A shallow, mostly greasy patch on a toxin is the ground we stand on. The toxin belongs to the HicA family of type II toxin-antitoxin systems and comes from Chloroflexota, and the patch is built from helices and the loops between them. Here is the target: MPANIEIFNMPRRYTPREVERIVRRLGWEFSHQTGSHVIYTKPGFSHVVIPESRSQVRVGTLASVCRQLGVTRFEFDKIALEVL

The binder is a nanobody, a single antibody domain that reaches its target mainly through three loops, CDR1, CDR2 and CDR3. We number its residues simply in order along the chain. It starts as: QVQLQESGGGLVQAGGSLRLSCAASGSSGIIFIMGWYRQAPGKEREFVATIDFFGSTDYADSVKGRFTISRDNAKNTVYLQMNSLKPEDTAVYYCAVSFRIRRRSPDDFDYWGQGTQVTVSS

Modelled complex:
């Protein structure tokens, strides 16, 4: 099996700072921090939970952020092109 | 679930101006695209203008330079400033919104308003 086809679709990774910038640009604001998790809020929307302790946000955590924002991963990546 | 409330329509003389507003309420998601369409009697609904969440705009050729679309993301409200109005602008104007980042296709909208009448007399 050609491994290069599978690598072609590897998703972009993000730092916690990059995720926070996107989340703020979408209208969420810092609320508080609980341990290593930073909580962002927007009236009428779900909270967004962003980890603070890693250089790159794990894939599963990024999926949770996308659900909390109400966007698909594809949409999140497109928004990042506009914001970062 | 999402309610669109349009306002600002009415009767105006040719060369005049109107400002339409449309407020979206009941949204639990980000409204990425807001837009205006219009329909004159006996004609198909036609594209007027769109604006995305980041401020990028698109206009029908027939309104470029005369109409300006803008939005207030905090209020989920879109505006259409209509200047140099012509009798040909007479139509029912519809607000439309999309929760998805989509191509700028005429049919990519999730919700539509009930419309507001704009009448331009000579």
């Amino acid at each position: 099996m050609p491994a290069n086809i599978e690598i072609f679709n590897m998703p972009r990774r993000y730092t916690p700072r990059e995720v926070e910038r996107i989340v703020r640009r979408l209208g969420w604001e810092f609320s508080h921090q609980t341990g290593s998790h930073v909580i962002y809020t927007k009236p009428g929307f779900s909270h967004v939970v962003i980890p603070e302790s890693r250089s790159q946000v794990r894939v599963g955590t990024l999926a949770s952020v996308c659900r909390q924002l109400g966007v698909t991963r594809f949409e999140f990546d497109k928004i990042a092109l506009e914001v970062l | 679930q999402v309610q669109l409330q349009e306002s600002g329509g009415g009767l105006v003389q040719a060369g005049g101006s109107l400002r339409l507003s449309c407020a979206a309420s009941g949204s639990s998601g980000i409204i990425f695209i807001m837009g205006w369409y219009r329909q004159a009697p006996g004609k198909e609904r036609e594209f007027v203008a769109t604006i995305d969440f980041f401020g990028s705009t698109d206009y029908a050729d027939s309104v470029k330079g005369r109409f300006t679309i803008s939005r207030d993301n905090a209020k989920n409200t879109v505006y259409l400033q209509m200047n140099s109005l012509k009798p040909e602008d007479t139509a029912v104007y519809y607000c439309a919104v999309s929760f998805r980042i989509r191509r700028r296709s005429p049919d990519d909208f999730d919700y539509w308003g009930q419309g507001t009448q704009v009448t331009v007399s000579s």

Look at what the surface offers. Leu26, Trp28, Phe45, Leu69, Val71, Phe74, Ile79 and Val83 supply the grease. Arg25, Lys42 and Lys78 bring positive charge, and Glu75 and Glu82 bring negative charge. A good partner has to satisfy both characters at once.

One caution before we begin: every structure and every outcome here is computed, read from how a structure prediction model rates the interface, and nothing was measured in a laboratory. Each design below is compared with the running best, which at first is the starting nanobody.

What should we expect of binding when we make the mutation Phe54Leu, in CDR2? Probably much diminished binding. In the running best, Phe54 lies against the target's Arg25, Ile79, Glu82 and Val83. With leucine the model no longer places the interface with confidence, so there are no new contacts to read. Leucine is greasy but has no aromatic ring, and that may be what is missed. The running best stays as it was.

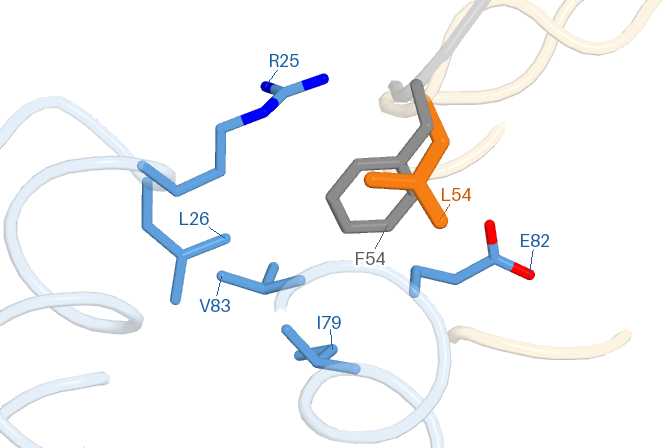
Phe54Leu laid onto the earlier design's pose, with the old side chain in gray, the new one in orange and the target's Arg25, Leu26, Ile79, Glu82 and Val83 in blue. In every panel, a dashed line is a polar contact in that particular model; the text goes by what most predictions agree on, which may be fewer bonds.

How would you classify Phe54Val, at the same position: enhancing, neutral or detrimental to affinity? Detrimental, by prediction. Phenylalanine's contacts with Arg25, Ile79, Glu82 and Val83 are again the ones at stake, and again the model gives no trustworthy placement for the replacement. Valine is smaller still and also lacks a ring, so it probably covers too little of this surface. We keep phenylalanine.

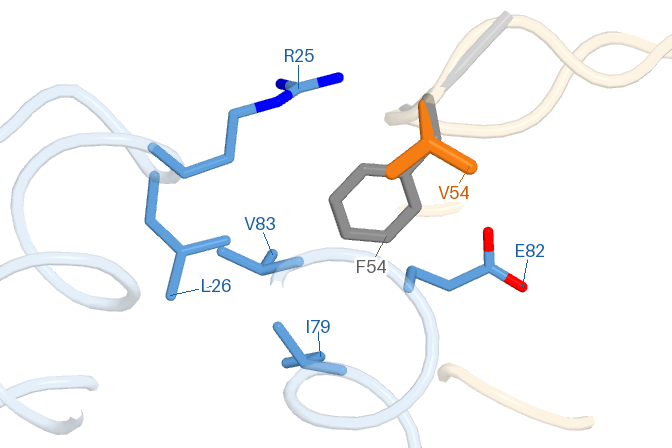
Phe54Val laid onto the earlier design's pose, near the target's Arg25, Ile79, Glu82 and Val83.

Now to CDR3. Does Arg100Ile reduce binding to the target? Yes, the prediction is that it reduces it. Arg100 does two jobs in the running best: its side chain hydrogen-bonds to the backbone of the target's Gly70, and it forms a salt bridge with Glu75 while resting against it. The variant's interface cannot be read reliably, but isoleucine has no charge to offer Glu75, a likely reason for the loss. Arginine stays.

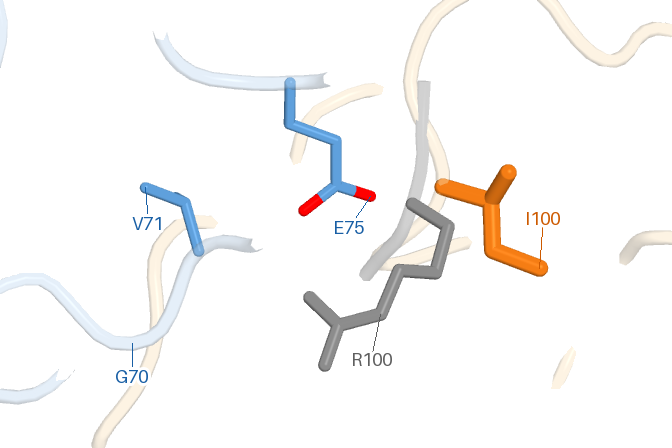
Arg100Ile laid onto the earlier design's pose, beside the target's Gly70, Val71 and Glu75.

What is the expected outcome of Ile101Leu, one residue along? Probably improved binding. Isoleucine sits against the target's Glu75 and Ile79. Leucine sits against Glu75 and Lys78, and its backbone now hydrogen-bonds to Glu75. Next door, the binder's Arg102 comes to rest on Phe74. The two side chains are equally greasy and differ only in shape, so the gain may come from how the loop settles. This design becomes the running best, and Leu101 is carried forward.

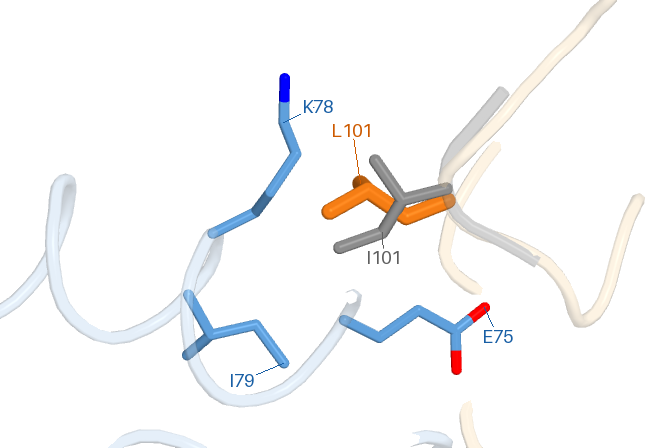
Ile101Leu in CDR3, with the target's Glu75, Lys78 and Ile79.

Classify Arg100Tyr, made on that new background: enhancing, neutral or detrimental? Detrimental, and strongly so in the model. At stake are the same hydrogen bond to Gly70 and the same salt bridge to Glu75. No dependable pose emerges with tyrosine. It is large and can hydrogen-bond, but it is not positively charged, and Glu75 probably misses that charge. The running best is unchanged.

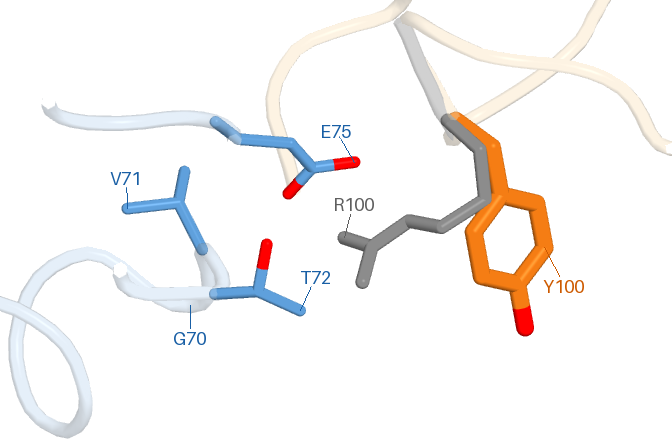
Arg100Tyr laid onto the earlier design's pose, near the target's Gly70, Val71, Thr72 and Glu75.

Does Gly29Leu, in CDR1, reduce binding? Yes, it is predicted to. Glycine makes only a faint contact with the target's Phe45. Leucine finds more to touch, lying against the target's Arg25 and Gly27, but the binder as a whole now sits differently on the toxin. Perhaps the added bulk does not fit the original arrangement. More contact at one residue, then, need not mean a better predicted interface. Glycine is retained.

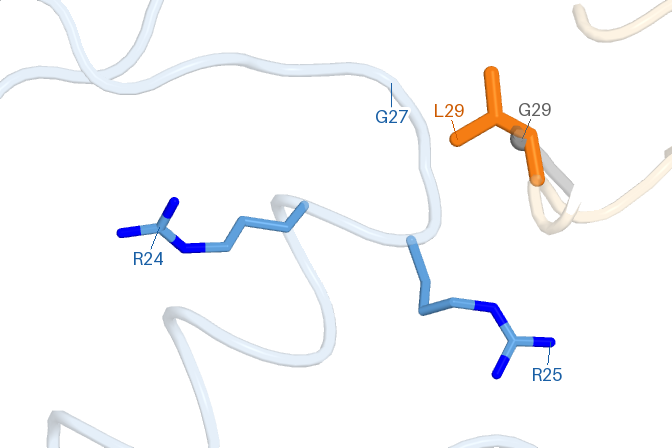
Gly29Leu with the old binder laid onto the new pose, near the target's Arg24, Arg25 and Gly27.

What is the expected effect on binding of Phe53Leu, in CDR2? Probably much diminished binding. Phe53 has a single partner in the running best, the target's Leu26. One contact sounds expendable, yet with leucine the model loses its confidence in the interface. Leucine is just as content beside another leucine, so the likeliest loss is the breadth of the aromatic ring. Phe53 remains.

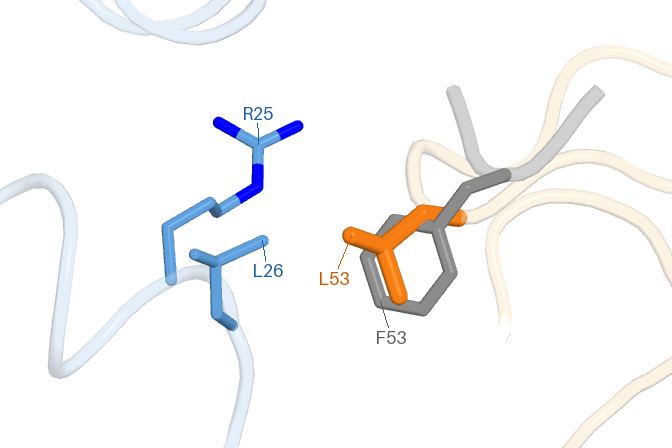
Phe53Leu in CDR2, with the target's Arg25 and Leu26.

Take two mutations together, Phe54Lys and Arg100His. Enhancing, neutral or detrimental to affinity? Detrimental, by a wide predicted margin. Phe54 was covering Arg25, Ile79 and Glu82, while Arg100 held Gly70 and Glu75. Neither replacement is placed with confidence. Lysine puts a charge where a greasy ring had been, and histidine is a weaker source of positive charge than arginine. Either could be at fault, and this design cannot tell us which. Neither is kept.

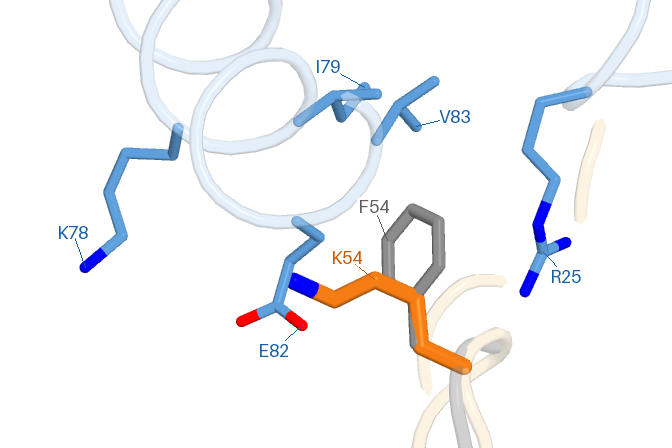
Phe54Lys, from the design that also carries Arg100His, laid onto the earlier design's pose near the target's Arg25, Lys78, Ile79, Glu82 and Val83.

Does Arg102Ile, in CDR3, reduce binding? No, the model expects it to increase it. Arginine was resting on the target's Phe74. Isoleucine keeps that contact and adds one with Lys78, while in CDR1 the binder's Phe32 now reaches Leu26. A greasy side chain probably suits Phe74 better, and it no longer sets a positive charge close to Lys78. This is the new running best, carrying Leu101 and Ile102.

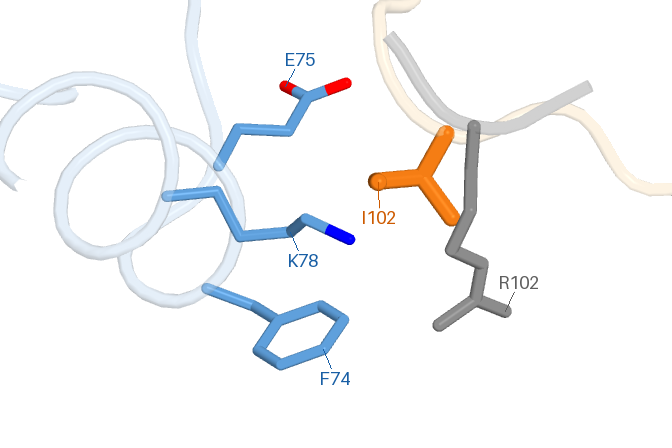
Arg102Ile in CDR3, with the target's Phe74, Glu75 and Lys78.

What should we expect from Phe99His and Pro106Arg, introduced together in CDR3? Probably improved binding. This one is hard to explain, because neither position has a steady contact with the target before or after. The one reported gain is indirect: Leu101 now also lies against Ile79. The contacts do not say how the two mutations bring that about, or which of them matters. Both are carried forward in the new running best.

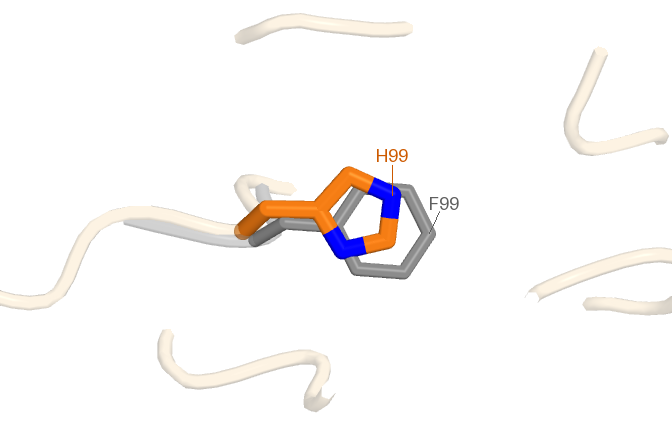
Phe99His, from the design that also carries Pro106Arg, at a position with no target residue close enough to draw.

The background has changed, so ask again about Phe54Leu: enhancing, neutral or detrimental? Detrimental, and heavily so by prediction. Phenylalanine holds Arg25, Ile79 and Glu82. This time leucine does get a readable placement, against the target's Trp28 and Phe45, but the whole binder has shifted to a different pose. The aromatic ring may help to hold the original one. Phe54 stays.

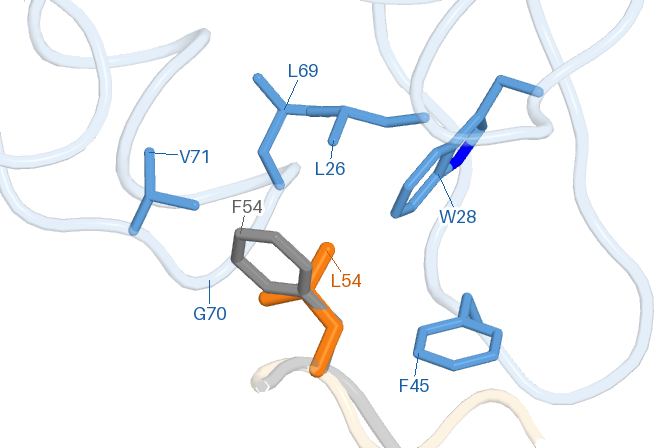
Phe54Leu with the old binder laid onto the new pose, near the target's Leu26, Trp28, Phe45, Leu69, Gly70 and Val71.

Does Leu101Trp reduce binding? Yes, and the predicted drop is large. Yet the contacts look respectable: the backbone hydrogen bond to Glu75 survives, as does the packing on Lys78 and Ile79. Contact with Glu82 is gained, and packing on Glu75 is lost. That exchange seems too small to account for the result. Tryptophan's bulk may strain the fit, though the contacts do not show it. Leucine is kept.

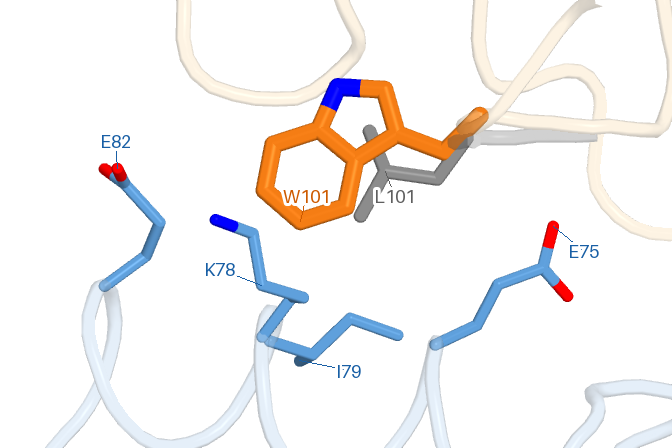
Leu101Trp in CDR3, with the target's Glu75, Lys78, Ile79 and Glu82.

What is the likely outcome of Ile102Arg, which puts back the residue the nanobody began with? Probably much diminished binding. In the running best, Ile102 lies against Phe74, Glu75 and Lys78, and its backbone hydrogen-bonds to Glu75. With arginine the interface is no longer confidently placed. A second positive charge near Lys78 is a plausible objection, in keeping with the gain seen when that arginine was removed. Isoleucine remains.

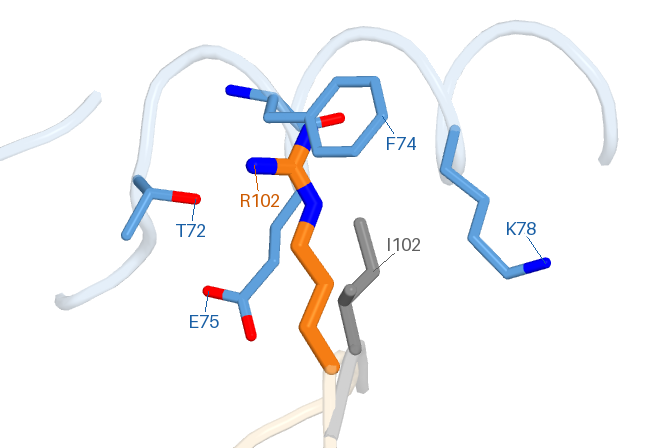
Ile102Arg laid onto the earlier design's pose, near the target's Thr72, Phe74, Glu75 and Lys78.

Classify a pair in CDR1, Ile30Met with Phe32His: enhancing, neutral or detrimental? Detrimental, strongly, in the model's view. Ile30 covers the target's Leu26 and Trp28, while Phe32 covers Leu26, Val71 and Ile79. Neither new side chain has a trustworthy position. Histidine is more polar than phenylalanine, a poor match for such greasy neighbors, but the two mutations arrive together and the blame cannot be divided. The running best stands.

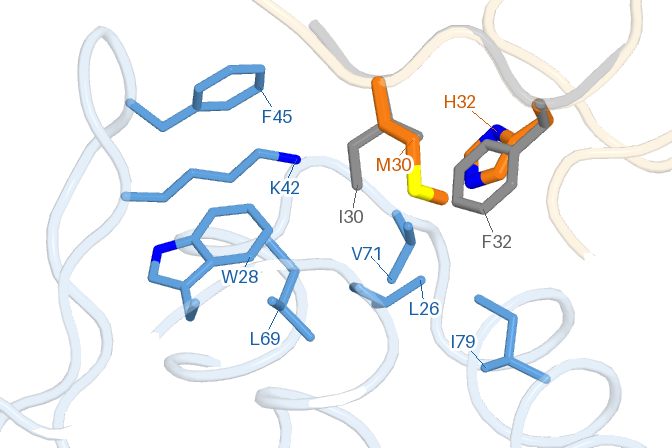
Ile30Met and Phe32His laid onto the earlier design's pose, near the target's Leu26, Trp28, Lys42, Phe45, Leu69, Val71 and Ile79.

Does Ile30Tyr, on its own, reduce binding? Yes, by a large predicted margin. Here the change at position 30 is isolated. Isoleucine's contacts are with Leu26 and Trp28, and tyrosine gives no confident arrangement to replace them. It is bulkier and carries a polar hydroxyl, either of which may sit badly in this greasy corner. Ile30 is retained.

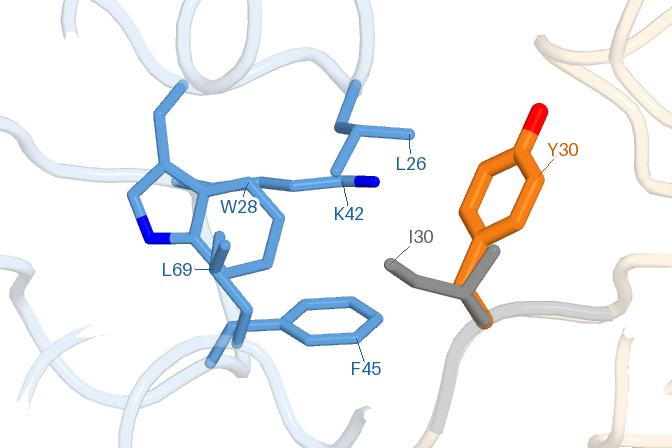
Ile30Tyr laid onto the earlier design's pose, near the target's Leu26, Trp28, Lys42, Phe45 and Leu69.

What would you expect of Ser28Thr combined with Arg100Ile? Probably much diminished binding. Position 28, in CDR1, brushes Phe45 as lightly with threonine as with serine. At position 100 the hydrogen bond to Gly70 and the salt bridge both vanish, leaving a faint touch on Glu75. Leu101 and Ile102 also lose their packing on Glu75, and Ile102 its backbone hydrogen bond there. An uncharged side chain cannot pair with Glu75, which fits the loss, though the design does not separate the two mutations. Neither is adopted.

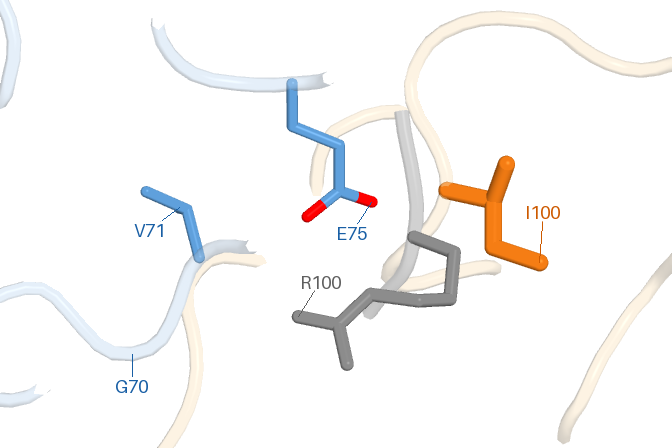
Arg100Ile, from the design that also carries Ser28Thr, with the target's Gly70, Val71 and Glu75.

Classify Leu101Ser: enhancing, neutral or detrimental to affinity? Detrimental, and severely so by prediction. Leucine packs on Glu75, Lys78 and Ile79 while its backbone hydrogen-bonds to Glu75. With serine the model offers no reliable interface. Serine is small and polar, so it probably leaves Ile79 poorly covered. Leucine stays.

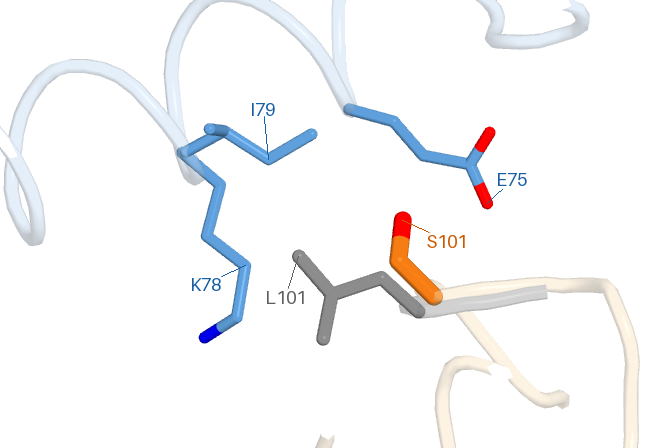
Leu101Ser laid onto the earlier design's pose, near the target's Glu75, Lys78 and Ile79.

Do Arg100His and Ile102Met, made together, reduce binding? Yes, the model predicts a large reduction. His100 still hydrogen-bonds to Glu75, but the salt bridge and the bond to Gly70 are gone. Met102 keeps Phe74 and Lys78 but loses Glu75, including the backbone hydrogen bond. Leu101, between them, lets go of its packing on Glu75 and Ile79. Histidine's weaker charge may contribute, but the shares cannot be separated. The running best is unchanged.

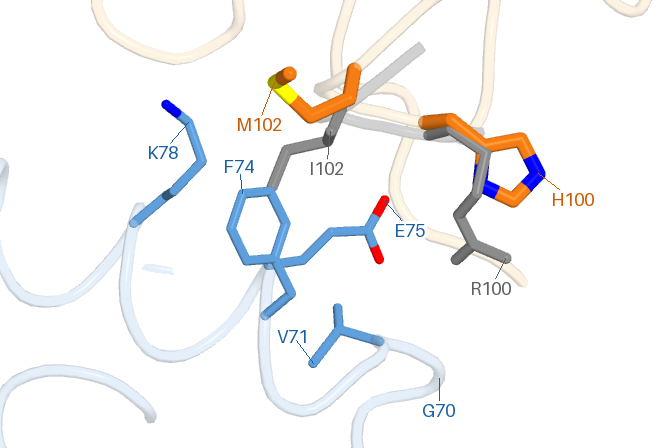
Arg100His and Ile102Met in CDR3, with the target's Gly70, Val71, Phe74, Glu75 and Lys78.

And what is the expected outcome of Phe54Leu together with Arg100Asp? Probably much diminished binding. Phe54's hold on Arg25, Ile79 and Glu82 and Arg100's on Gly70 and Glu75 are both put at risk, and neither new residue is confidently placed. Aspartate would bring a negative charge toward the negative Glu75, which should repel it, while leucine again gives up the ring. The pair is not carried forward.

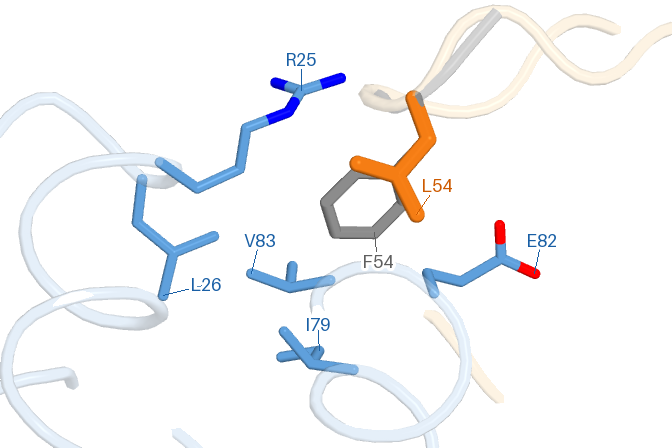
Phe54Leu, from the design that also carries Arg100Asp, laid onto the earlier design's pose near the target's Arg25, Leu26, Ile79, Glu82 and Val83.

So where do we finish? The overall best is the design with Ile101Leu, Arg102Ile, Phe99His and Pro106Arg, and it is predicted to be far better than the starting nanobody: QVQLQESGGGLVQAGGSLRLSCAASGSSGIIFIMGWYRQAPGKEREFVATIDFFGSTDYADSVKGRFTISRDNAKNTVYLQMNSLKPEDTAVYYCAVSHRLIRRSRDDFDYWGQGTQVTVSS

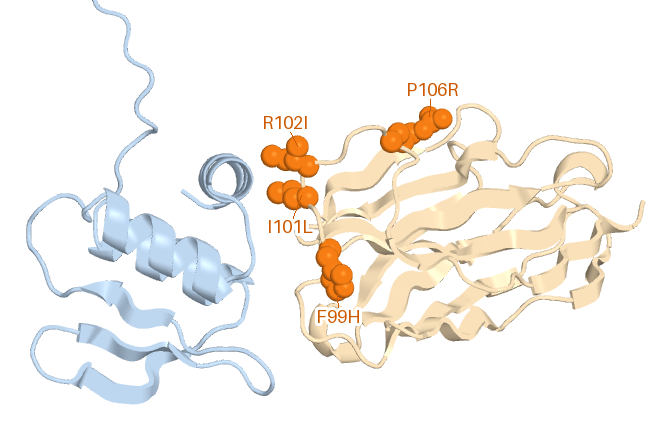
The whole final complex, with the target in pale blue, the binder in pale orange and the side chains that differ from the start as orange spheres.

What, then, does this target want from a binder? The predictions favor greasy side chains in CDR1 and CDR2, set against the helices and nearby loops. At position 54 they favor phenylalanine, over Leu26's neighbors Arg25, Ile79 and Glu82; leucine and valine each fell short alone, and lysine failed in company. At 53 they favor phenylalanine over leucine, against Leu26. At 30 they favor isoleucine over tyrosine, beside Leu26 and Trp28; methionine was seen only with a second mutation. Phe32 looks well suited to Leu26, Val71 and Ile79, but it was never tested alone. Glycine is preferred to leucine at 29.

In CDR3 the predictions favor one well-placed positive charge. Arg100 answers Glu75 and Gly70, and isoleucine and tyrosine each failed there alone; histidine and aspartate also did poorly, though always alongside another change. Next to it, position 101 favors a greasy side chain of middling size: leucine over isoleucine, and both tryptophan and serine far behind leucine. Position 102 favors isoleucine against Phe74 and Lys78, with arginine the one to avoid. The changes at 99 and 106 helped as a pair, for reasons the contacts leave open.

The broad lesson is to match grease with grease, keep the positive charge facing Glu75, and avoid adding another beside Lys78. And be wary of counting contacts: a mutation can gain them, or keep most of them, and still be predicted to bind less well.